Scientist: The target is the chemotaxis protein CheW from Lutispora saccharofermentans: MNYTDKNNQFVVFELDNEEYGIDILRVKTIEKMSNITRVPKTALYIKGVINLRGEIVPIIDLREKFNLDKKEESENTRIIIVYVDDINVGLIVDSASKVIEISNDMIELPPESLGNTEQNNIYGIGKVDDKIITLLDVKKLLNV

The starting binder is a nanobody, numbered sequentially along its chain: EVQLVESGGGLVQAGGSLRLSCVASGIDIDDHLMAWYRQPPGNERDWVATISADTTLYADSVKGRFTVSRDNAKNTLYLQMNSLEPEDTATYYCWDSFRRIWGQGTLVTVSS

Modelled complex:
């Protein structure tokens, strides 16, 4: 059985008690927090860089990028390393809790009337059971 | 050619244990995000467990009973299944996120 063309699986993570999803095919790995080297004179949401097994990976604080309240690091805090178009970037999230399959029928596009320019980062809205999961477009999130 | 090949399935009594293996060829699995799924007879595929570099995640139905691990020297992903229940009966598949590739599956049957 080969499901390569029907893979609708997402890593689910939390920011500010809301659930978000990233296409698992964009996720390289999920790391615990490590020491981040600050890079001066960058946007506030650019936390710095890490050395990931010999590769320098920039780290984005998603709470900062989404203008959410700051949160102190906890034992659940994770860095999701995403890979798109030869770029590795780490995303700090409150937690990464599960992987879920959302069939295409259960993914709705965001309404165009809500201003696509303000919701560029959203791939869709997934409905699973009684939950709403905001699915992020990693490529647009990273402006690549 | 890139392949994932599962093995270790079989018939086991409830309360028993099995260890599934997924051997990769044509790629190095390193710290790829990889997962185990299962498809019970007549049902949809269910996520079981995920492993990445420093993180393992489990479905609630298997937490505490199943352990995912890997051996990069053998290029192999494992699923240790303990305290098996009849509801664990399914075809088990491994999956690699980087190549979007599934194995062919290995059948686990748990009798009461």
């Amino acid at each position: 059985m080969n499901y390569t063309d029907k893979n609708n699986q997402f890593v689910v993570f939390e920011l500010d008690n809301e659930e978000y999803g990233i296409d698992i095919l964009r996720v390289k790995t999920i790391e615990k927090m490590s020491n981040i080297t600050r890079v001066p004179k960058t946007a506030l949401y650019i936390k710095g860089v890490i050395n990931l097994r010999g590769e320098i990976v920039p780290i984005i604080d998603l709470r900062e990028k989404f203008n959410l309240d700051k949160k102190e690091e906890s034992e659940n805090t994770r860095i999701i390393i995403v890979y798109v178009d030869d770029i590795n970037v780490g995303l700090i999230v409150d937690s990464a809790s599960k992987v879920i399959e959302i069939s295409n029928d259960m993914i709705e596009l965001p309404p165009e009337s809500l201003g696509n320019t303000e919701q560029n980062n959203i791939y869709g809205i997934g409905k699973v059971d009684d939950k709403i999961i905001t699915l992020l477009d990693v490529k647009k999130l990273l402006n690549v | 050619e890139v392949q994932l090949v599962e093995s270790g399935g079989g018939l086991v009594q409830a309360g028993g244990s099995l260890r599934l293996s997924c051997v990769a060829s044509g790629i190095d699995i390193d710290d790829h995000l990889m997962a185990w799924y299962r498809q019970p007879p007549g049902n949809e595929r269910d996520w079981v467990a995920t492993i990445s570099a420093d993180t393992t995640l489990y479905a609630d139905s298997v937490k505490g009973r199943f352990t995912v691990s890997r051996d990069n020297a053998k290029n192999t992903l494992y699923l240790q299944m303990n305290s098996l229940e009849p509801e664990d009966t399914a075809t088990y598949y491994c999956w690699d996120s980087f190549r979007r590739i599934w194995g062919q599956g290995t059948l686990v049957t748990v009798s009461s």

How does it sit on the target?

Colleague: The prediction cannot place it with confidence. Every structure and binding effect we discuss is computed, so however plausible, none is a measurement.

Scientist: I'm curious whether glycine in place of the binder's Ala53, in CDR2, leaves the target bound more firmly.

Colleague: Yes, far more firmly, by prediction. A definite pose appears, with the Gly53 backbone hydrogen-bonding to the target's Thr29. Glycine has no side chain and allows unusual backbone angles, either of which may help the loop settle. This mutant becomes the incumbent, the best design so far and the base for further substitutions.

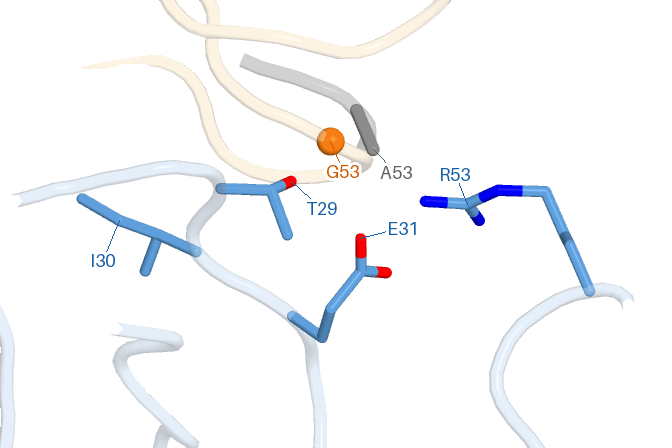
Glycine in place of Ala53 near Thr29, Ile30, Glu31 and Arg53, with the old side chain gray, the new residue orange and target residues blue. Only one of the repeated predictions is pictured each time, with dashes for its possible hydrogen bonds; the text counts only contacts that most of the models share.

Scientist: With tryptophan in place of Leu33, in CDR1, how does the binder compare with the incumbent?

Colleague: It is predicted to bind far worse. Leu33 rests against the target's Ile24 and Val27 and makes a backbone-to-backbone hydrogen bond with its Lys28. The mutant has no reliable pose. Tryptophan's double ring is probably too bulky for this hydrophobic patch, so leucine stays.

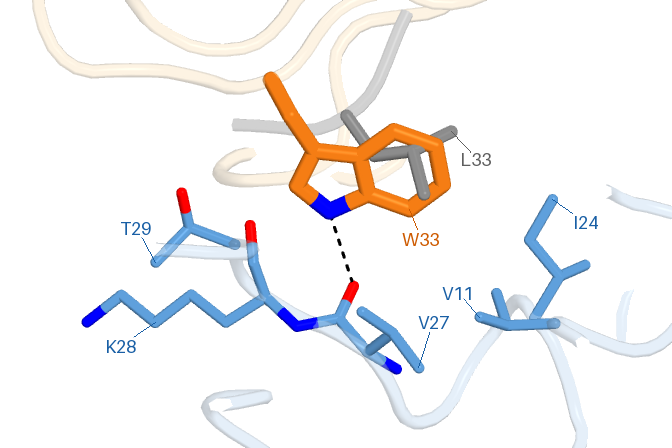
Tryptophan in place of Leu33, with the target's Val11, Ile24, Val27, Lys28 and Thr29.

Scientist: Is glutamine in place of His32, together with histidine in place of Leu57, harmful or helpful?

Colleague: Very harmful, the prediction suggests. His32 in CDR1 only grazes the target's Lys28, while Leu57 in CDR2 lies against its Ala96, Ser97 and Lys98. The pair leaves the pose uncertain and is dropped. A polar ring may replace leucine poorly, but the two effects can't be separated.

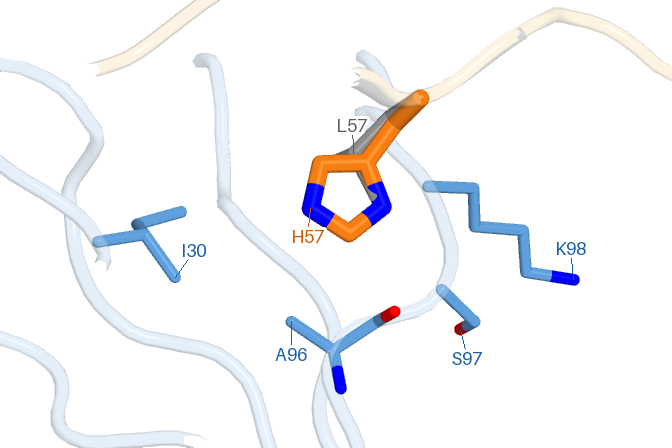
Histidine in place of Leu57, laid onto the earlier pose beside the target's Ile30, Ala96, Ser97 and Lys98.

Scientist: Do serine in place of Asp31 and aspartate in place of Ser52 give a firmer hold?

Colleague: No, a much weaker predicted hold, so neither is kept. Asp31 in CDR1 forms a salt bridge with the target's Arg53 and a backbone hydrogen bond to its Thr29. Ser52 in CDR2 nestles against the target's Ile30, hydrogen-bonding to its backbone. The mutant can't be placed reliably, and either substitution could be responsible.

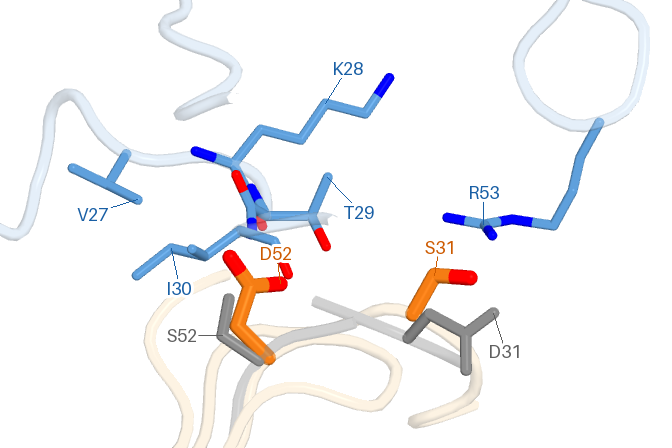
Serine in place of Asp31 and aspartate in place of Ser52, laid onto the earlier pose near the target's Val27, Lys28, Thr29, Ile30 and Arg53.

Scientist: How does the binder compare with aspartate in place of Ser52 and histidine in place of Tyr58?

Colleague: Its computed binding is far worse, and the incumbent stands. Tyr58 in CDR2 only brushes the target's Ser97, yet the pose again dissolves. Suspicion falls on the shared aspartate, since burying a charge beside the target's Ile30 should be costly, though neither mutant isolates it.

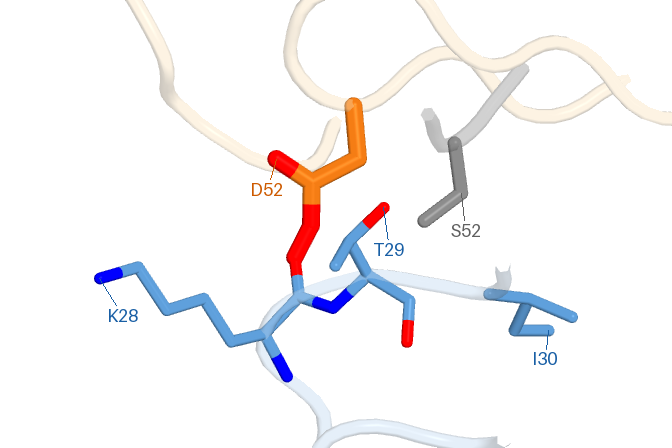
Aspartate in place of Ser52, with the target's Lys28, Thr29 and Ile30.

Scientist: Does phenylalanine in place of Ser52 harm or help?

Colleague: It does great harm in the prediction, so serine stays. Its close fit against the target's Ile30 gives way to no dependable pose. Phenylalanine is uncharged and might suit an isoleucine neighbor, so I infer that space is the limit.

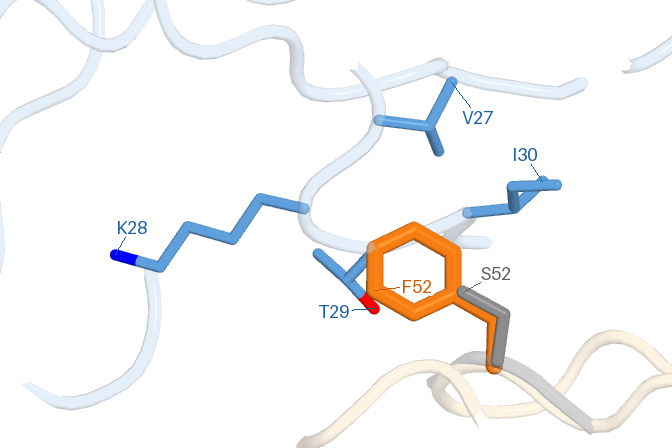
Phenylalanine in place of Ser52, laid onto the earlier pose by the target's Val27, Lys28, Thr29 and Ile30.

Scientist: I wonder whether isoleucine in place of Thr50, in CDR2, tightens binding.

Colleague: No, predicted binding is far weaker, and threonine stays. Thr50 hardly reaches the target's Val99, yet the mutant has no settled pose. So faint a contact doesn't explain the loss.

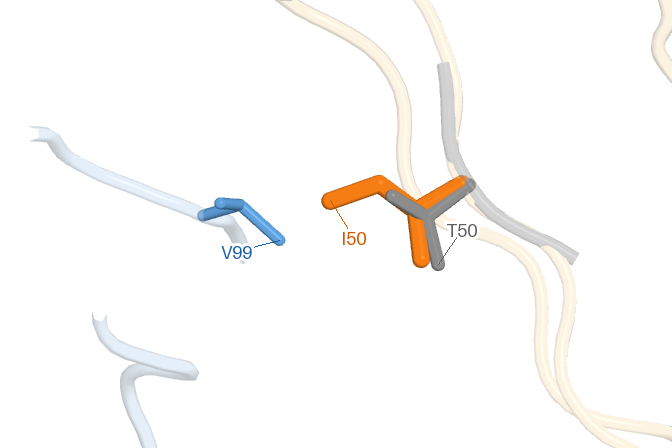
Isoleucine in place of Thr50, laid onto the earlier pose near the target's Val99.

Scientist: How does the binder fare with asparagine in place of Leu57?

Colleague: Far worse than the incumbent, as modelled, so leucine stays. Leu57 covers the target strand from Ala96 to Lys98, and asparagine leaves no clear pose. A polar amide probably can't reproduce that nonpolar packing.

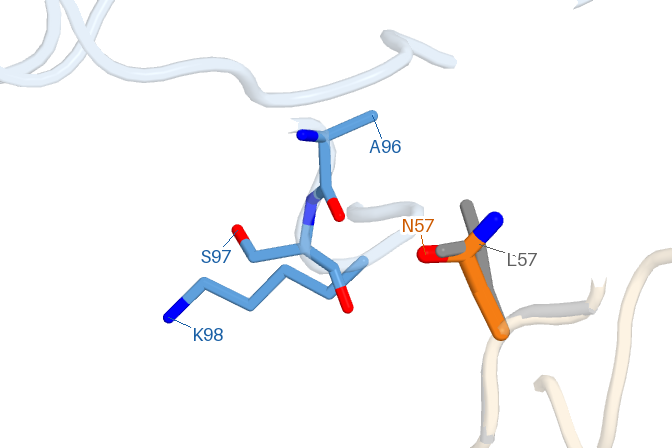
Asparagine in place of Leu57, laid onto the earlier pose along the target's Ala96, Ser97 and Lys98.

Scientist: Is glycine in place of Arg100, in CDR3, harmful or helpful?

Colleague: Very harmful, by prediction, and it is discarded. Arg100 leans on the target's Leu25, presumably through its long hydrocarbon stem. With glycine the pose becomes uncertain, perhaps because that surface is gone or the loop is looser.

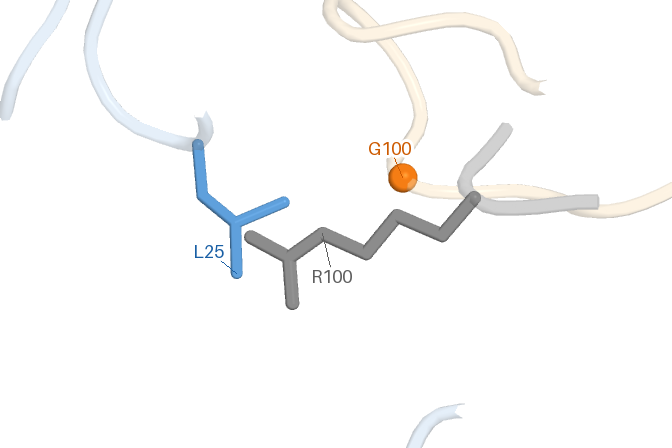
Glycine in place of Arg100, with the target's Leu25.

Scientist: Do threonine in place of Asp28 and asparagine in place of Ser97 leave the target held more firmly?

Colleague: Yes, the predicted hold is firmer, and both enter the incumbent. Position 28 in CDR1 has no lasting target contact either way. Ser97 in CDR3 only skims the target's Leu25 and Val27, whereas Asn97 hydrogen-bonds to the backbone of its Ile24 and Val27 and presses against Ile24. Meanwhile the binder's Trp95 loses its packing on the target's Ile24 and Leu25. The longer amide reaching exposed backbone is a plausible cause, but it isn't tested alone.

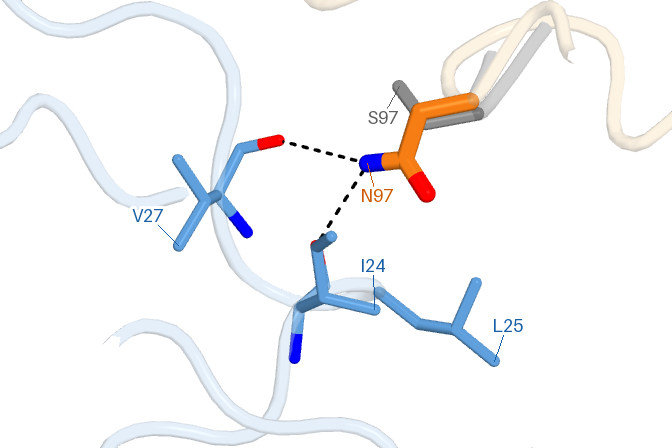
Asparagine in place of Ser97, with the target's Ile24, Leu25 and Val27.

Scientist: With aspartate in place of Trp95, how does the binder compare?

Colleague: It is predicted to bind far worse, so tryptophan stays. Trp95 in CDR3 now only grazes the target's Asn7 and Leu25. Asp95 gains a salt bridge to the target's Lys6, and the binder's Arg100 and Ser52 gain contacts too. But the binder's Asp31, Tyr37 and Leu57 lose packing on the target's Arg53, Gln9 and Lys98, respectively. The ring may support the binding surface in a way that new polar contacts can't repay.

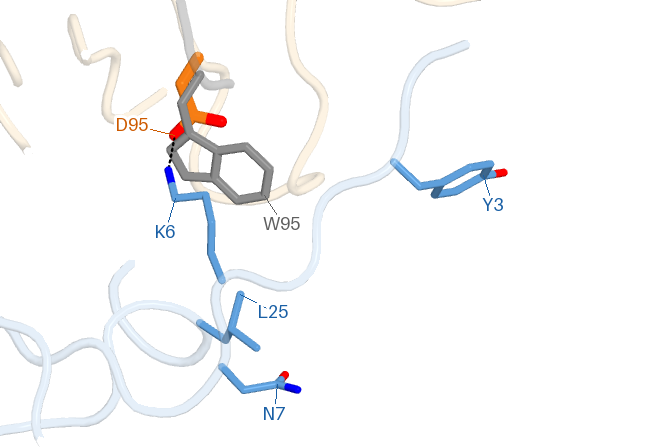
Aspartate in place of Trp95, with the target's Tyr3, Lys6, Asn7 and Leu25.

Scientist: Is isoleucine in place of Leu57, with asparagine in place of Arg100, harmful or helpful?

Colleague: Very harmful, according to the prediction, and both are dropped. Ile57 still meets the target's Ser97 and Lys98, Asn100 still meets its Leu25, and the binder's Trp95 and Asn97 even gain packing. The contacts explain neither the loss nor which substitution causes it.

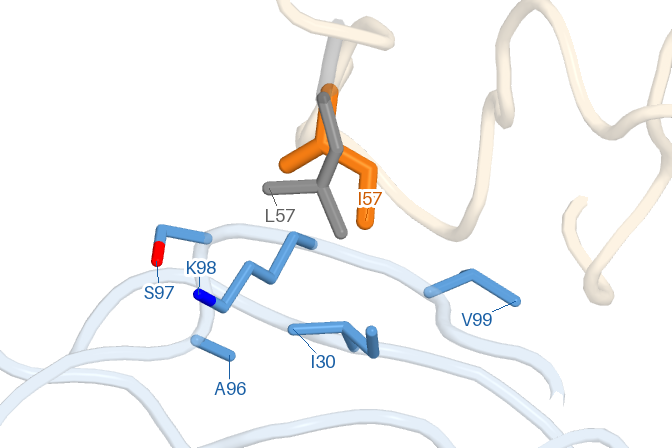
Isoleucine in place of Leu57, with the target's Ile30, Ala96, Ser97, Lys98 and Val99.

Scientist: I'm curious whether leucine in place of Ile101, in CDR3, strengthens the hold.

Colleague: No, the predicted hold is about the same, so isoleucine stays. Ile101 brushes the target's Asn2. Leu101 rests on its Tyr3, and the binder's Trp102 gains a backbone hydrogen bond with Asn2. Contacts at this end of the target chain may be too mobile to add much.

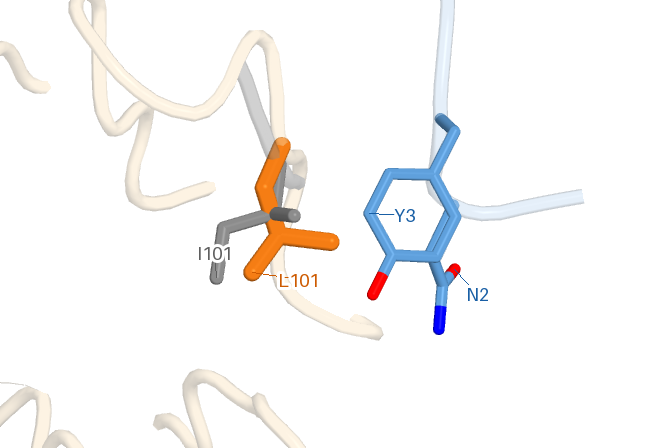
Leucine in place of Ile101, with the target's Asn2 and Tyr3.

Scientist: How does threonine in place of Asp31 compare with the incumbent?

Colleague: Comparably, in computed binding, and aspartate is retained. The salt bridge to the target's Arg53 becomes a hydrogen bond, packing there persists, and the Thr31 backbone bonds to the target's Thr29. A neutral polar partner seems sufficient here.

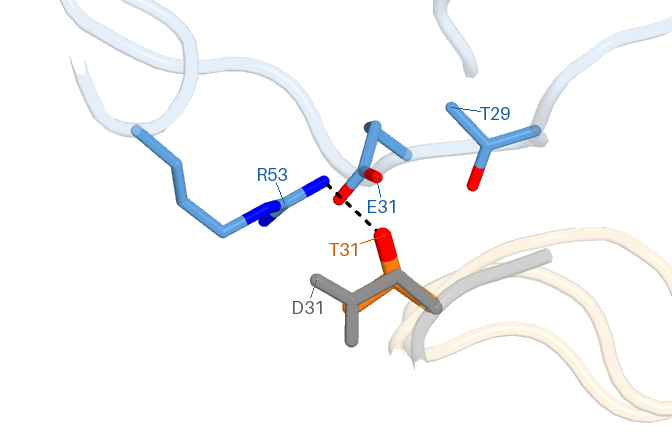
Threonine in place of Asp31, with the target's Thr29, Glu31 and Arg53.

Scientist: Is alanine in place of Ser52 harmful or helpful?

Colleague: Helpful, the prediction says, and it joins the incumbent. Serine's hydrogen bond to the target's Ile30 backbone goes, as does one from the binder's Asp54 to the target's Lys32 backbone. But Ala52 fits against both Thr29 and Ile30 of the target. Given the aspartate and phenylalanine mutants, I infer a tight site where a small nonpolar group is worth more than the hydroxyl.

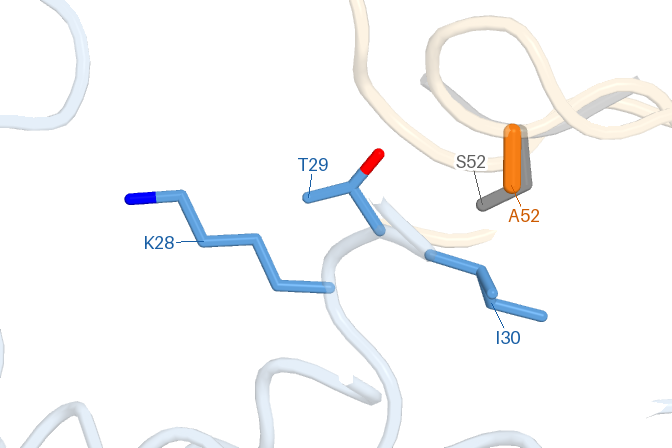
Alanine in place of Ser52, with the target's Lys28, Thr29 and Ile30.

Scientist: Does isoleucine in place of Gly53 leave the target more firmly bound?

Colleague: No, far less firmly, as modelled, so glycine stays. Ile53 keeps the backbone hydrogen bond to the target's Thr29 and adds packing on its Thr29, Glu31 and Arg53. The binder's Asp54 gains contacts, and its Asp31 is no longer close to the like-charged target Glu31. Those changes don't explain the loss. Since alanine also fares poorly here, the loop may need a backbone shape that glycine adopts most easily.

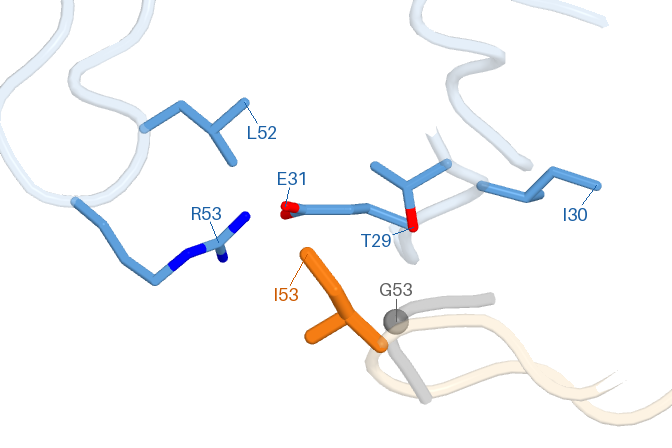
Isoleucine in place of Gly53, with the target's Thr29, Ile30, Glu31, Leu52 and Arg53.

Scientist: With serine in place of Asp30, in CDR1, how does the binder compare?

Colleague: Predicted binding is about equal, and aspartate stays. Asp30 forms a salt bridge with the target's Arg53, while Ser30 makes no persistent contact. That bridge seems dispensable, perhaps because the binder's Asp31 can pair with the same arginine.

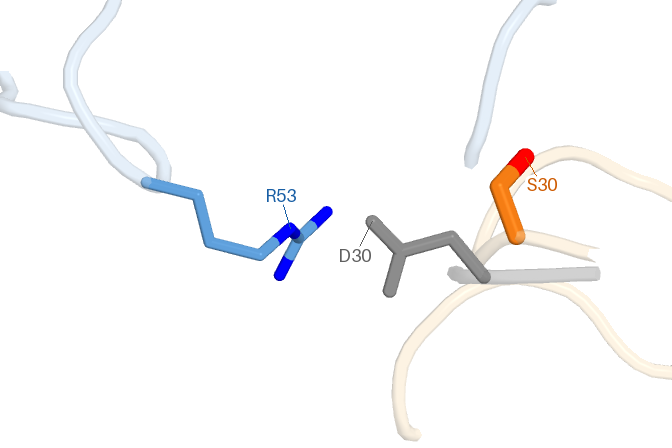
Serine in place of Asp30, with the target's Arg53.

Scientist: Which design is best overall?

Colleague: The one carrying Thr28, Ala52, Gly53 and Asn97. It has a confident modelled interface and is predicted to bind far better than the start. Its sequence is: EVQLVESGGGLVQAGGSLRLSCVASGITIDDHLMAWYRQPPGNERDWVATIAGDTTLYADSVKGRFTVSRDNAKNTLYLQMNSLEPEDTATYYCWDNFRRIWGQGTLVTVSS

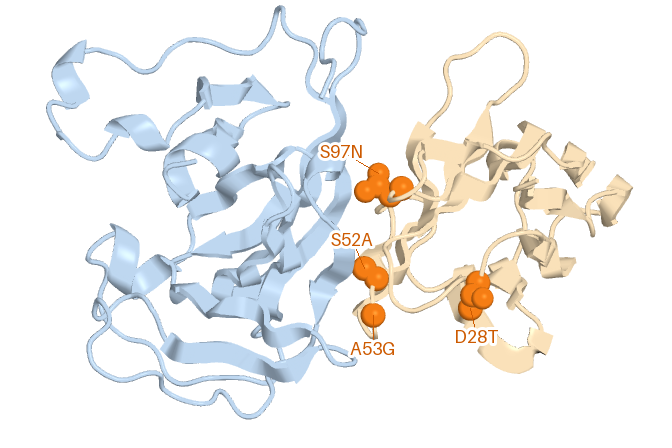
The final complex, with the target pale blue, the binder pale orange and side chains that differ from the start as orange spheres.

Scientist: So what does this target want from a binder?

Colleague: The predictions favor a close fit along the target's Ile24 to Ile30, mixing backbone hydrogen bonds with nonpolar packing. On the binder, that means glycine at 53, a small residue at 52, preferably alanine, and leucine at 33. Asn97 bonds to target backbone, though it shares its credit with Thr28, and Arg100 covers the target's Leu25. Leu57 and the framework's Trp47 lie along the target's Ser97 to Val99, while the binder's Thr55 and Tyr37 hydrogen-bond to the target's Arg78 and Gln9, respectively. Facing the target's Arg53, either binder position 30 or 31 can be neutral and polar, though the two aren't changed together.

The predictions argue against bulk at binder positions 33, 52 and 53, probably against charge at 52, and against a polar residue at 57 or glycine at 100. They also favor keeping Thr50 and Trp95 despite their faint contacts, and they give no reason to chase extra contacts for their own sake.